# Designing a minibinder against a deazaflavin-dependent oxidoreductase

The target is a bacterial deazaflavin-dependent oxidoreductase of the nitroreductase family.

Target sequence: MSDWNAQVIAEFRANGGKVGGPFEGAPMIIVHAVGAKTGAVREVPLVYLPEDDGTMVIIASAGGAPKHPAWYHNLKANPRIEVEVGTERFAVTAEEIRDEERDLLWERIVAWRPGFGEYQEKTDRIIPLFRLT

Starting binder sequence: SDEDEMTEEDEERDQIAQYILISIMGLHWHRDKIRQRIAELKASGEDSEEVRRYEREAAVISAQIEVLFELKAKIPVKDLQ

Folding the sequences together gives this model.
Amino acid sequence: MSDWNAQVIAEFRANGGKVGGPFEGAPMIIVHAVGAKTGAVREVPLVYLPEDDGTMVIIASAGGAPKHPAWYHNLKANPRIEVEVGTERFAVTAEEIRDEERDLLWERIVAWRPGFGEYQEKTDRIIPLFRLT
Amino acid sequence: SDEDEMTEEDEERDQIAQYILISIMGLHWHRDKIRQRIAELKASGEDSEEVRRYEREAAVISAQIEVLFELKAKIPVKDLQ
Repeated sequence: MSDWNAQVIAEFRANGGKVGGPFEGAPMIIVHAVGAKTGAVREVPLVYLPEDDGTMVIIASAGGAPKHPAWYHNLKANPRIEVEVGTERFAVTAEEIRDEERDLLWERIVAWRPGFGEYQEKTDRIIPLFRLT
Repeated sequence: SDEDEMTEEDEERDQIAQYILISIMGLHWHRDKIRQRIAELKASGEDSEEVRRYEREAAVISAQIEVLFELKAKIPVKDLQ
């Protein structure tokens, strides 16, 4: 069995950025995270929150794991990355959203999809958010 | 250490953990859609058997998510500190 992320990514690319089954209707993005020391690129499929101004928010929930996902650290070190949305691939800059702005946006995320709130319940870490512009 | 110094065994465990995480994400997304449908049916006064069927489906998904969280918690995954 090959890389499970690769199967989601293959479906994404084959279907104009859509992933079916449980993900039907989800706004999906592929983040090309760049390793901090080697520069190795890892493709990370995620659900994102689309903003009214065309920016996108991604959530470093890692299913509520006690530590941030590896791609969080890579984005902090290498914030200028490429993403795939729909059929397009383009450059963005990832900026971590902090403090009051983070908390207000988190409330919107949980109202939009309550499952994200369950991730926060499983961990003491504050789940980080990145704005992609 | 950093993620780029992973052994072959560490990479396999990381891939399994990522599979579990993407599965949880998909199940959560699906359950949220079911719960939204339940709320719509209740607001419209529709048949309680259809609502109960969706409620049972949501409960099954919740149990699947909990099993996946338990499996995820057992996988040692390297992390950058």

Every structure and outcome described here is a model prediction, not an experimental result.

## 1. H28R and L80Y

Binder mutations H28R and L80Y have this predicted consequence for complex formation: a loss. In the parent, here the starting design, H28 of the first helix rests against target G115 and Y119 and hydrogen-bonds to target E118 and Y119. L80, in the C-terminal tail, has no lasting contact. The candidate cannot be placed reliably on the target, so the cause is uncertain. The parent stays.

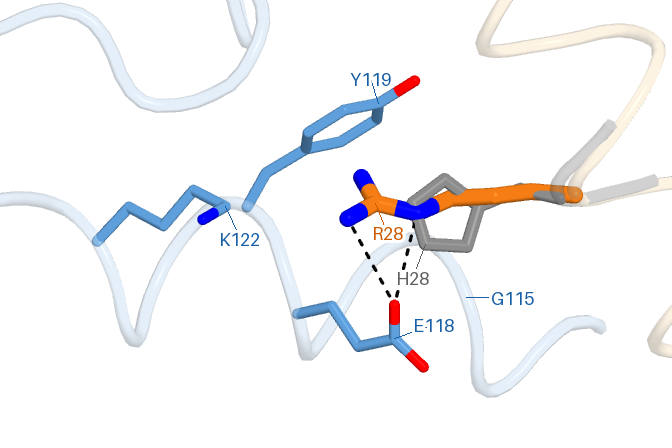
H28R beside target G115, E118, Y119 and K122, with the old side chain gray, the new one orange and target residues blue. Here and below, any dashes link polar atoms that lie close in one sampled model; the text counts only contacts that most of the models share.

## 2. Y19N and F69L

Carrying Y19N and F69L, the binder is predicted to bind far better than the parent. In the first helix, Y19 only leans on target W4, whereas N19 hydrogen-bonds to target D3 and the backbone of W4 and N5. A small amide plausibly suits these exposed polar groups better than a ring.

In the second helix, L69 keeps the contact with target G63 but gives up those F69 makes with target Y119 and K122. Binder H28 also loses its bond to target E118. The gain belongs to the pair, and this candidate becomes the parent.

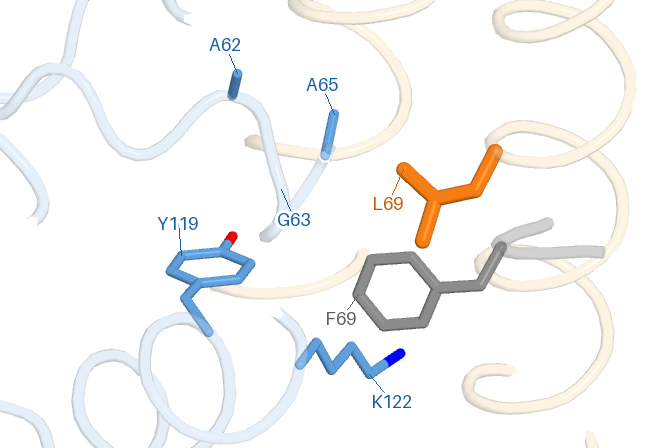
F69L beside target A62, G63, A65, Y119 and K122.

## 3. I24Y and D32E

I24Y with D32E is expected to weaken binding. Both lie in the first helix. I24 only grazes target G63 and Y119, while Y24 presses against these and target A62, and hydrogen-bonds to the G63 backbone. E32 still meets target R113 but lacks the bond from D32 to the target G115 backbone. Its extra methylene may misplace the carboxylate, or the tyrosine may crowd the target loop. Neither mutation is kept.

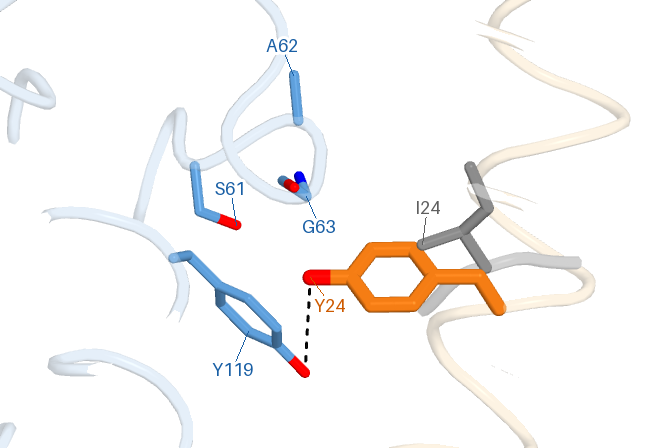
I24Y beside target S61, A62, G63 and Y119.

## 4. H28S and Q81I

For H28S with Q81I, the predicted consequence is a gain in binding. S28 gives up the contacts of H28 with target G115 but stays against target Y119 and hydrogen-bonds to it, which suggests that a small hydroxyl is enough here. At the binder's C-terminus, Q81 has no lasting contact, and I81 only brushes target G35 to T38 and N74. Binder D4 gains a salt bridge to target K37. Both mutations pass into the new parent.

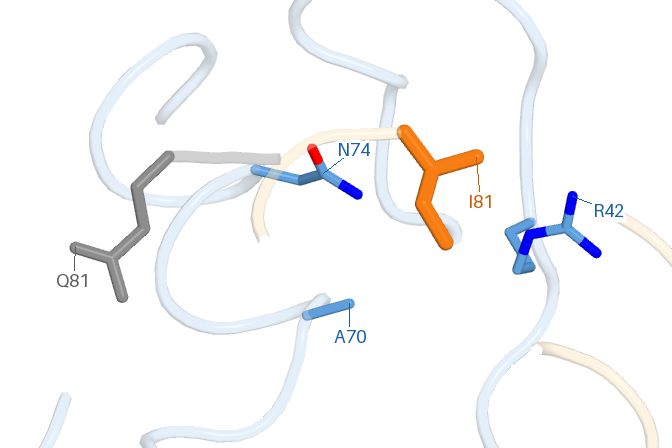
Q81I near target R42, A70 and N74, with the old binder superimposed on the new pose.

## 5. N19F and L80T

With N19F and L80T, the binder is predicted to bind less well than the parent. F19 touches target W4, but its ring cannot make the hydrogen bonds that N19 offers the target backbone. Nearby, binder Q15 loses its bond to target D3. In the tail, T80 settles against target A36 and H73, which L80 only skims. The missing polar contacts are the likelier cause, and the parent stays.

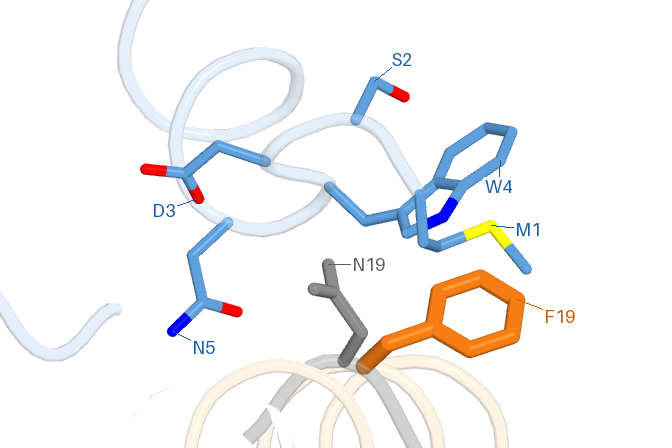
N19F beside target M1, S2, D3, W4 and N5.

## 6. L21F and E66F

L21F with E66F is expected to reduce binding. In the first helix, F21 keeps the contact of L21 with target A62 and adds target A65. In the second, E66 forms a salt bridge with target K122, while F66 finds no partner. Losing a charge pair may outweigh the added nonpolar contact, although the effects are not separated. Both mutations are dropped.

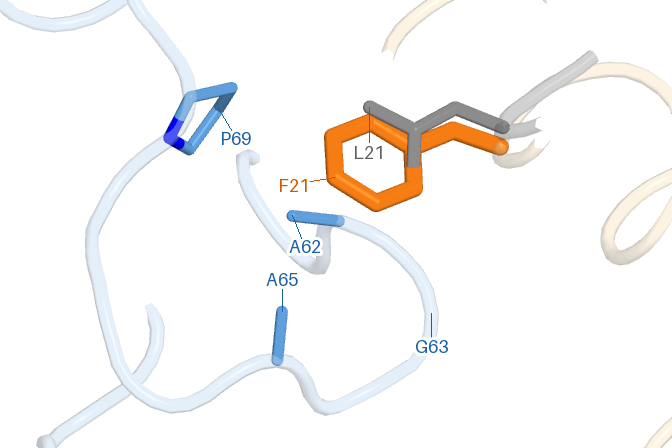
L21F beside target A62, G63, A65 and P69.

## 7. N19Y and L69F

N19Y and L69F restore two starting residues, with this predicted consequence: a large loss of binding. Y19 only skims target S2 to N5, and the backbone hydrogen bonds of N19 disappear. F69 meets target G63 and K122, just as L69 does in this parent. Together with candidates 2 and 5, this points to position 19 as the more sensitive site, though it is never changed alone. The parent stays.

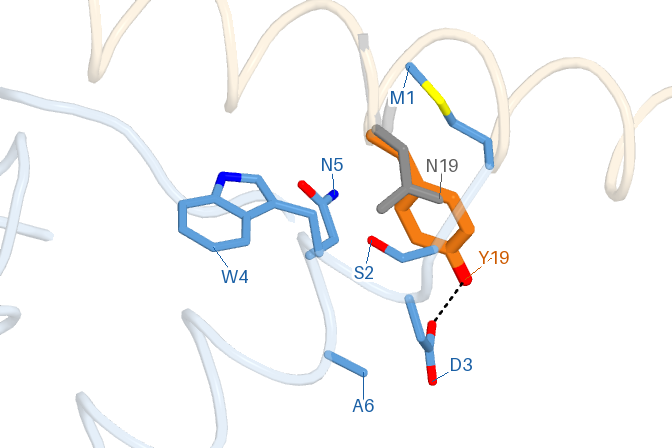
N19Y beside target residues M1 through A6.

## 8. D14Q and D79T

Carrying D14Q and D79T, the binder is predicted to bind about as well as the parent. In the first helix, neutral Q14 loses the salt bridge of D14 to target R42 and only grazes target A70. In the tail, T79 lies against target H73 as D79 does. The bridge from binder D4 to target K37 also goes, so neither bridge seems essential. The parent is retained.

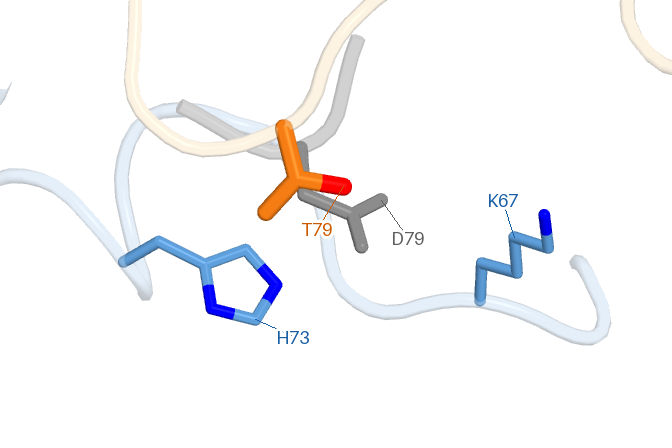
D79T beside target K67 and H73.

## 9. I24K and M25S

I24K with M25S is expected to weaken binding greatly. K24 leaves target Y119, where I24 rests, for target G63 and a hydrogen bond to its backbone. M25 reaches target F23, L46 and V47, but the short S25 keeps only F23 and gains no polar partner. Both neighbors thus surrender nonpolar contacts, apparently without enough in return. Neither mutation is kept.

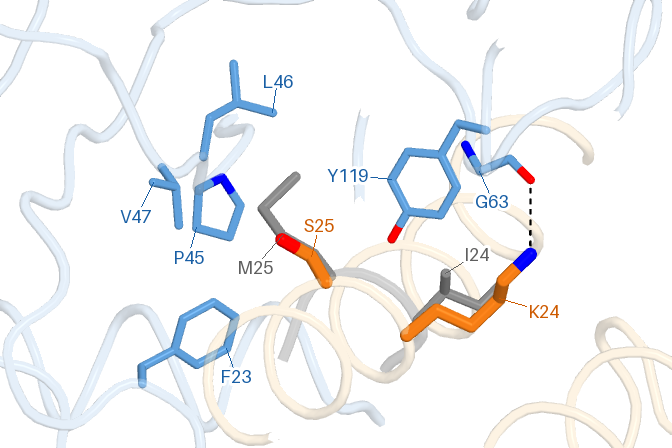
M25S and I24K beside target F23, P45, L46, V47, G63 and Y119.

## 10. M6I and M25D

For M6I with M25D, the predicted consequence is stronger binding. In the binder's N-terminal loop, M6 only brushes target T38, while I6 sits against target K37 and T38. Like serine, D25 keeps target F23 and gives up L46 and V47, but it also hydrogen-bonds to target Y119. A polar residue may therefore suit this position when it finds a partner. Binder D32 and L69 also pick up target P114 and A65, respectively. This candidate becomes the parent, with the credit undivided between its mutations.

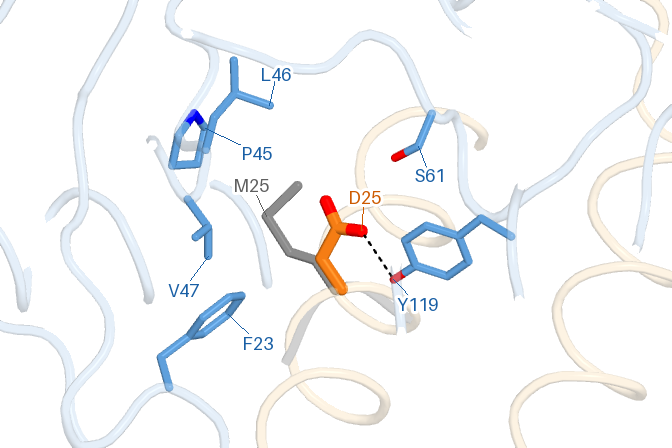
M25D beside target F23, P45, L46, V47, S61 and Y119.

## 11. E5L and Q18D

With E5L and Q18D, the binder is predicted to bind far less well. Loop position 5 has no lasting contact before or after. In the first helix, Q18 hydrogen-bonds to target N5, whereas D18 lies by target P69 and A70 and bonds to the backbone of A70 and W71.

Binder E11 and D14 lose their bridges to target R42, and binder N19 loses its bond to the target W4 backbone. The shorter, charged side chain may draw the helix out of position. The parent stays.

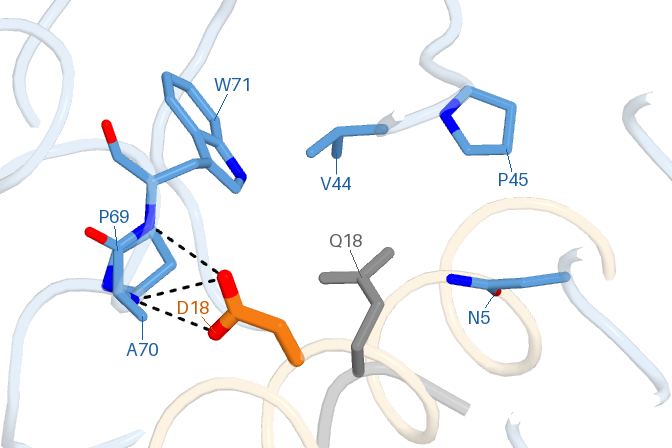
Q18D among target N5, V44, P45, P69, A70 and W71.

## 12. E3F and S23M

E3F with S23M is expected to leave binding much as it is. Loop position 3 has no persistent contact as either residue. In the first helix, the longer M23 lies against target W4, which S23 only grazes. Binder Q18 and N19 lose their bonds to target N5 and D3, respectively, perhaps offsetting the added contact. Neither mutation is kept.

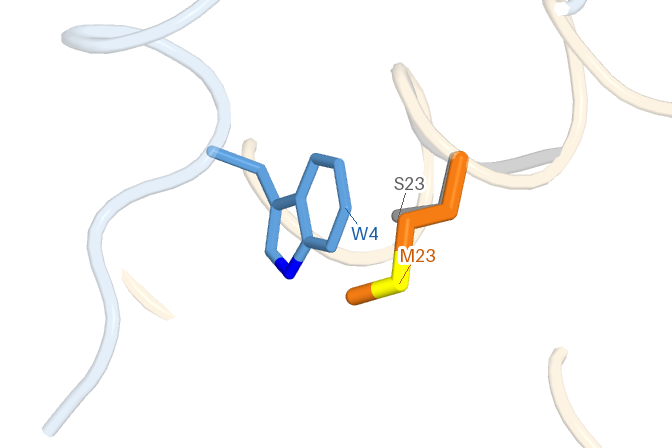
S23M beside target W4.

## 13. S28M and V77W

S28M and V77W have this predicted consequence for complex formation: a large loss. M28 spreads over target G115, F116 and Y119 but lacks the hydrogen bond of S28 to Y119. In the tail, the backbone of V77 bonds to target K67, while W77 has no lasting contact. Either loss could matter, though the result fits a preference for a small polar residue at 28. The parent stays.

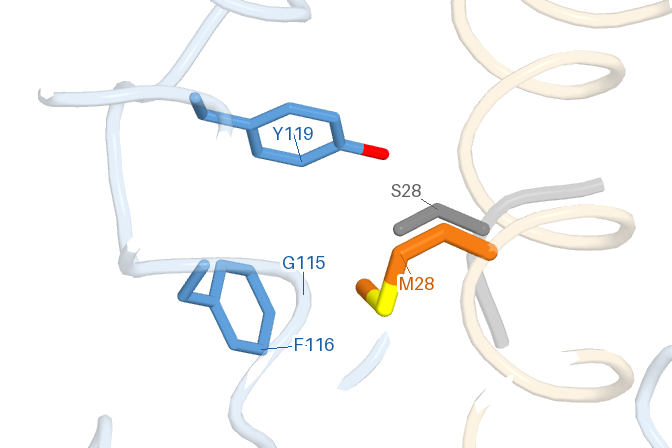
S28M beside target G115, F116 and Y119.

## 14. D4A and I22L

Carrying D4A and I22L, the binder is essentially unchanged in predicted binding. A4 cannot form the salt bridge to target K37, which again looks dispensable. In the first helix, L22 keeps the contacts of I22 with target W4, N5, F23 and P45 and adds V8. This largely nonpolar patch seems to accept either isomer. The parent is retained.

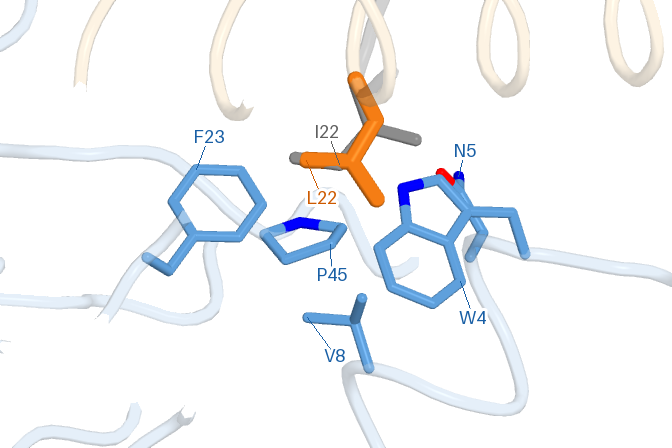
I22L among target W4, N5, V8, F23 and P45.

## 15. D14Q and S23N

D14Q with S23N is expected to make little difference to binding. Q14 again trades the bridge to target R42 for a glancing contact with target A70. N23 sits more closely against target W4 than S23 does. Alongside candidates 8 and 12, this suggests that both positions tolerate change. The parent stays.

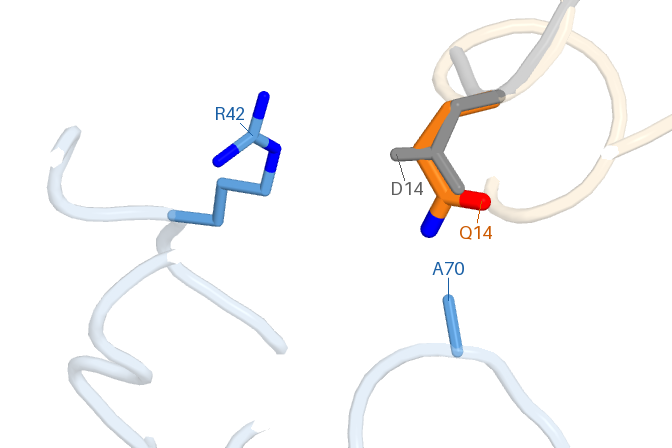
D14Q near target R42 and A70.

## 16. Q15R and I81P

For Q15R with I81P, the predicted consequence is weaker binding. In the first helix, R15 loses the hydrogen bond of Q15 to target D3 and forms no salt bridge in its place. In this parent, the backbone of I81 hydrogen-bonds to target T38 and R42. P81, with a constrained backbone and no amide hydrogen, only brushes target K67 and H73. Binder V77 and D79 also lose their hold on target K67, suggesting a displaced tail. Both mutations are dropped.

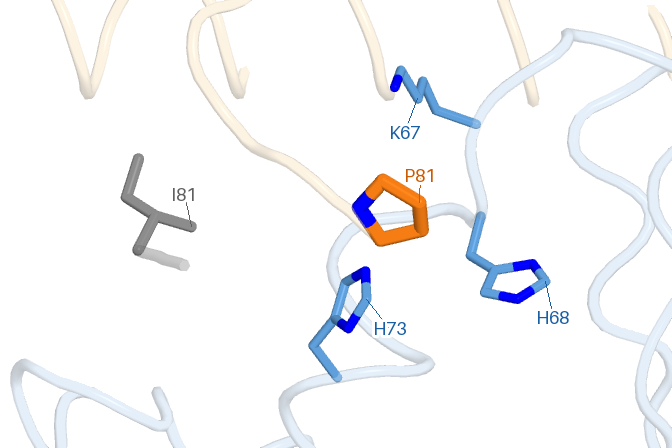
I81P near target K67, H68 and H73, with the old binder superimposed on the new pose.

## 17. I24W and V77Y

With I24W and V77Y, the binder is predicted to bind far less well than the parent. W24 lies against target A62 and G63 instead of Y119, and binder D25 loses its bond to that tyrosine. Y77, like W77, loses the backbone bond to target K67. Every larger residue tried at 24 engages target G63 and accompanies a predicted loss, so space may be limited there, although each comes with another mutation. The parent stays.

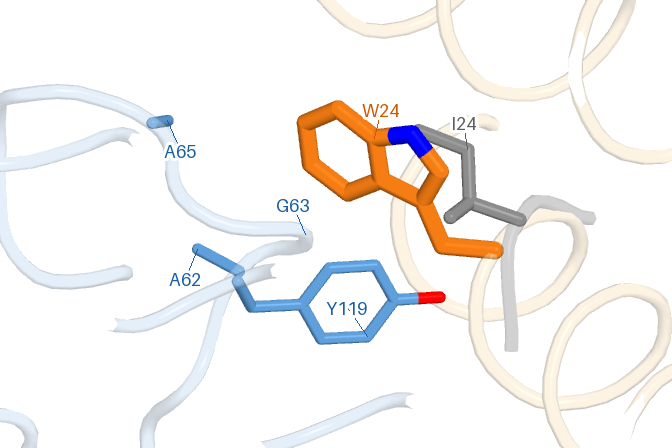
I24W beside target A62, G63, A65 and Y119.

## What the predictions favor

The best design is candidate 10, which carries M6I, Y19N, M25D, H28S, F69L and Q81I. It is predicted to bind far better than the starting design, through a confidently modelled interface.

Final binder sequence: SDEDEITEEDEERDQIAQNILISIDGLSWHRDKIRQRIAELKASGEDSEEVRRYEREAAVISAQIEVLLELKAKIPVKDLI

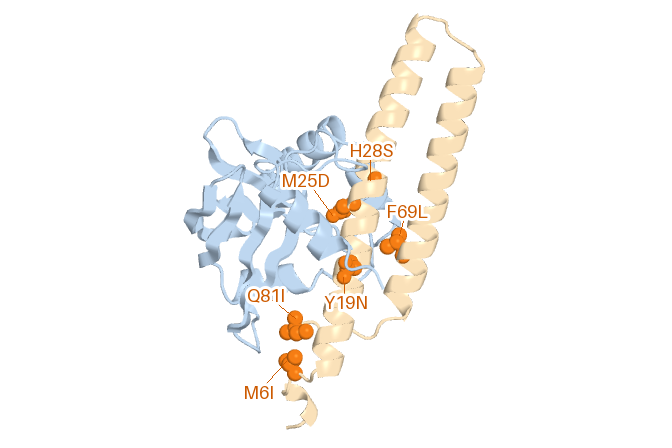
The final complex, with the target pale blue, the binder pale orange and side chains that differ from the start as orange spheres.

The binder's first helix carries most of the interface. Because mutations come in pairs, preferences at single positions are inferences. The predictions favor amides at binder positions 15, 18 and 19, facing target D3 to N5, and isoleucine or leucine at 22, against target W4, F23 and P45. Around target Y119, they favor isoleucine at 24 and short hydrogen-bonding side chains at 25 and 28, namely aspartate and serine. Binder W29 lies among target F23, P27, V47 and W112, and binder R31 and R35 pair with target E118, but these positions are untested.

Elsewhere in the binder, the predictions favor keeping D32 by the target G115 backbone, E66 by target K122 and L69 by target G63. At the ends of the chain, they favor I6, V77 and I81. Binder positions 4, 14 and 23 appear tolerant.

The predictions disfavor aromatic rings at 19 and 77, large side chains at 24 and 28, aspartate at 18 and proline at 81. On this target, added bulk is generally a poor trade for a well-placed hydrogen bond.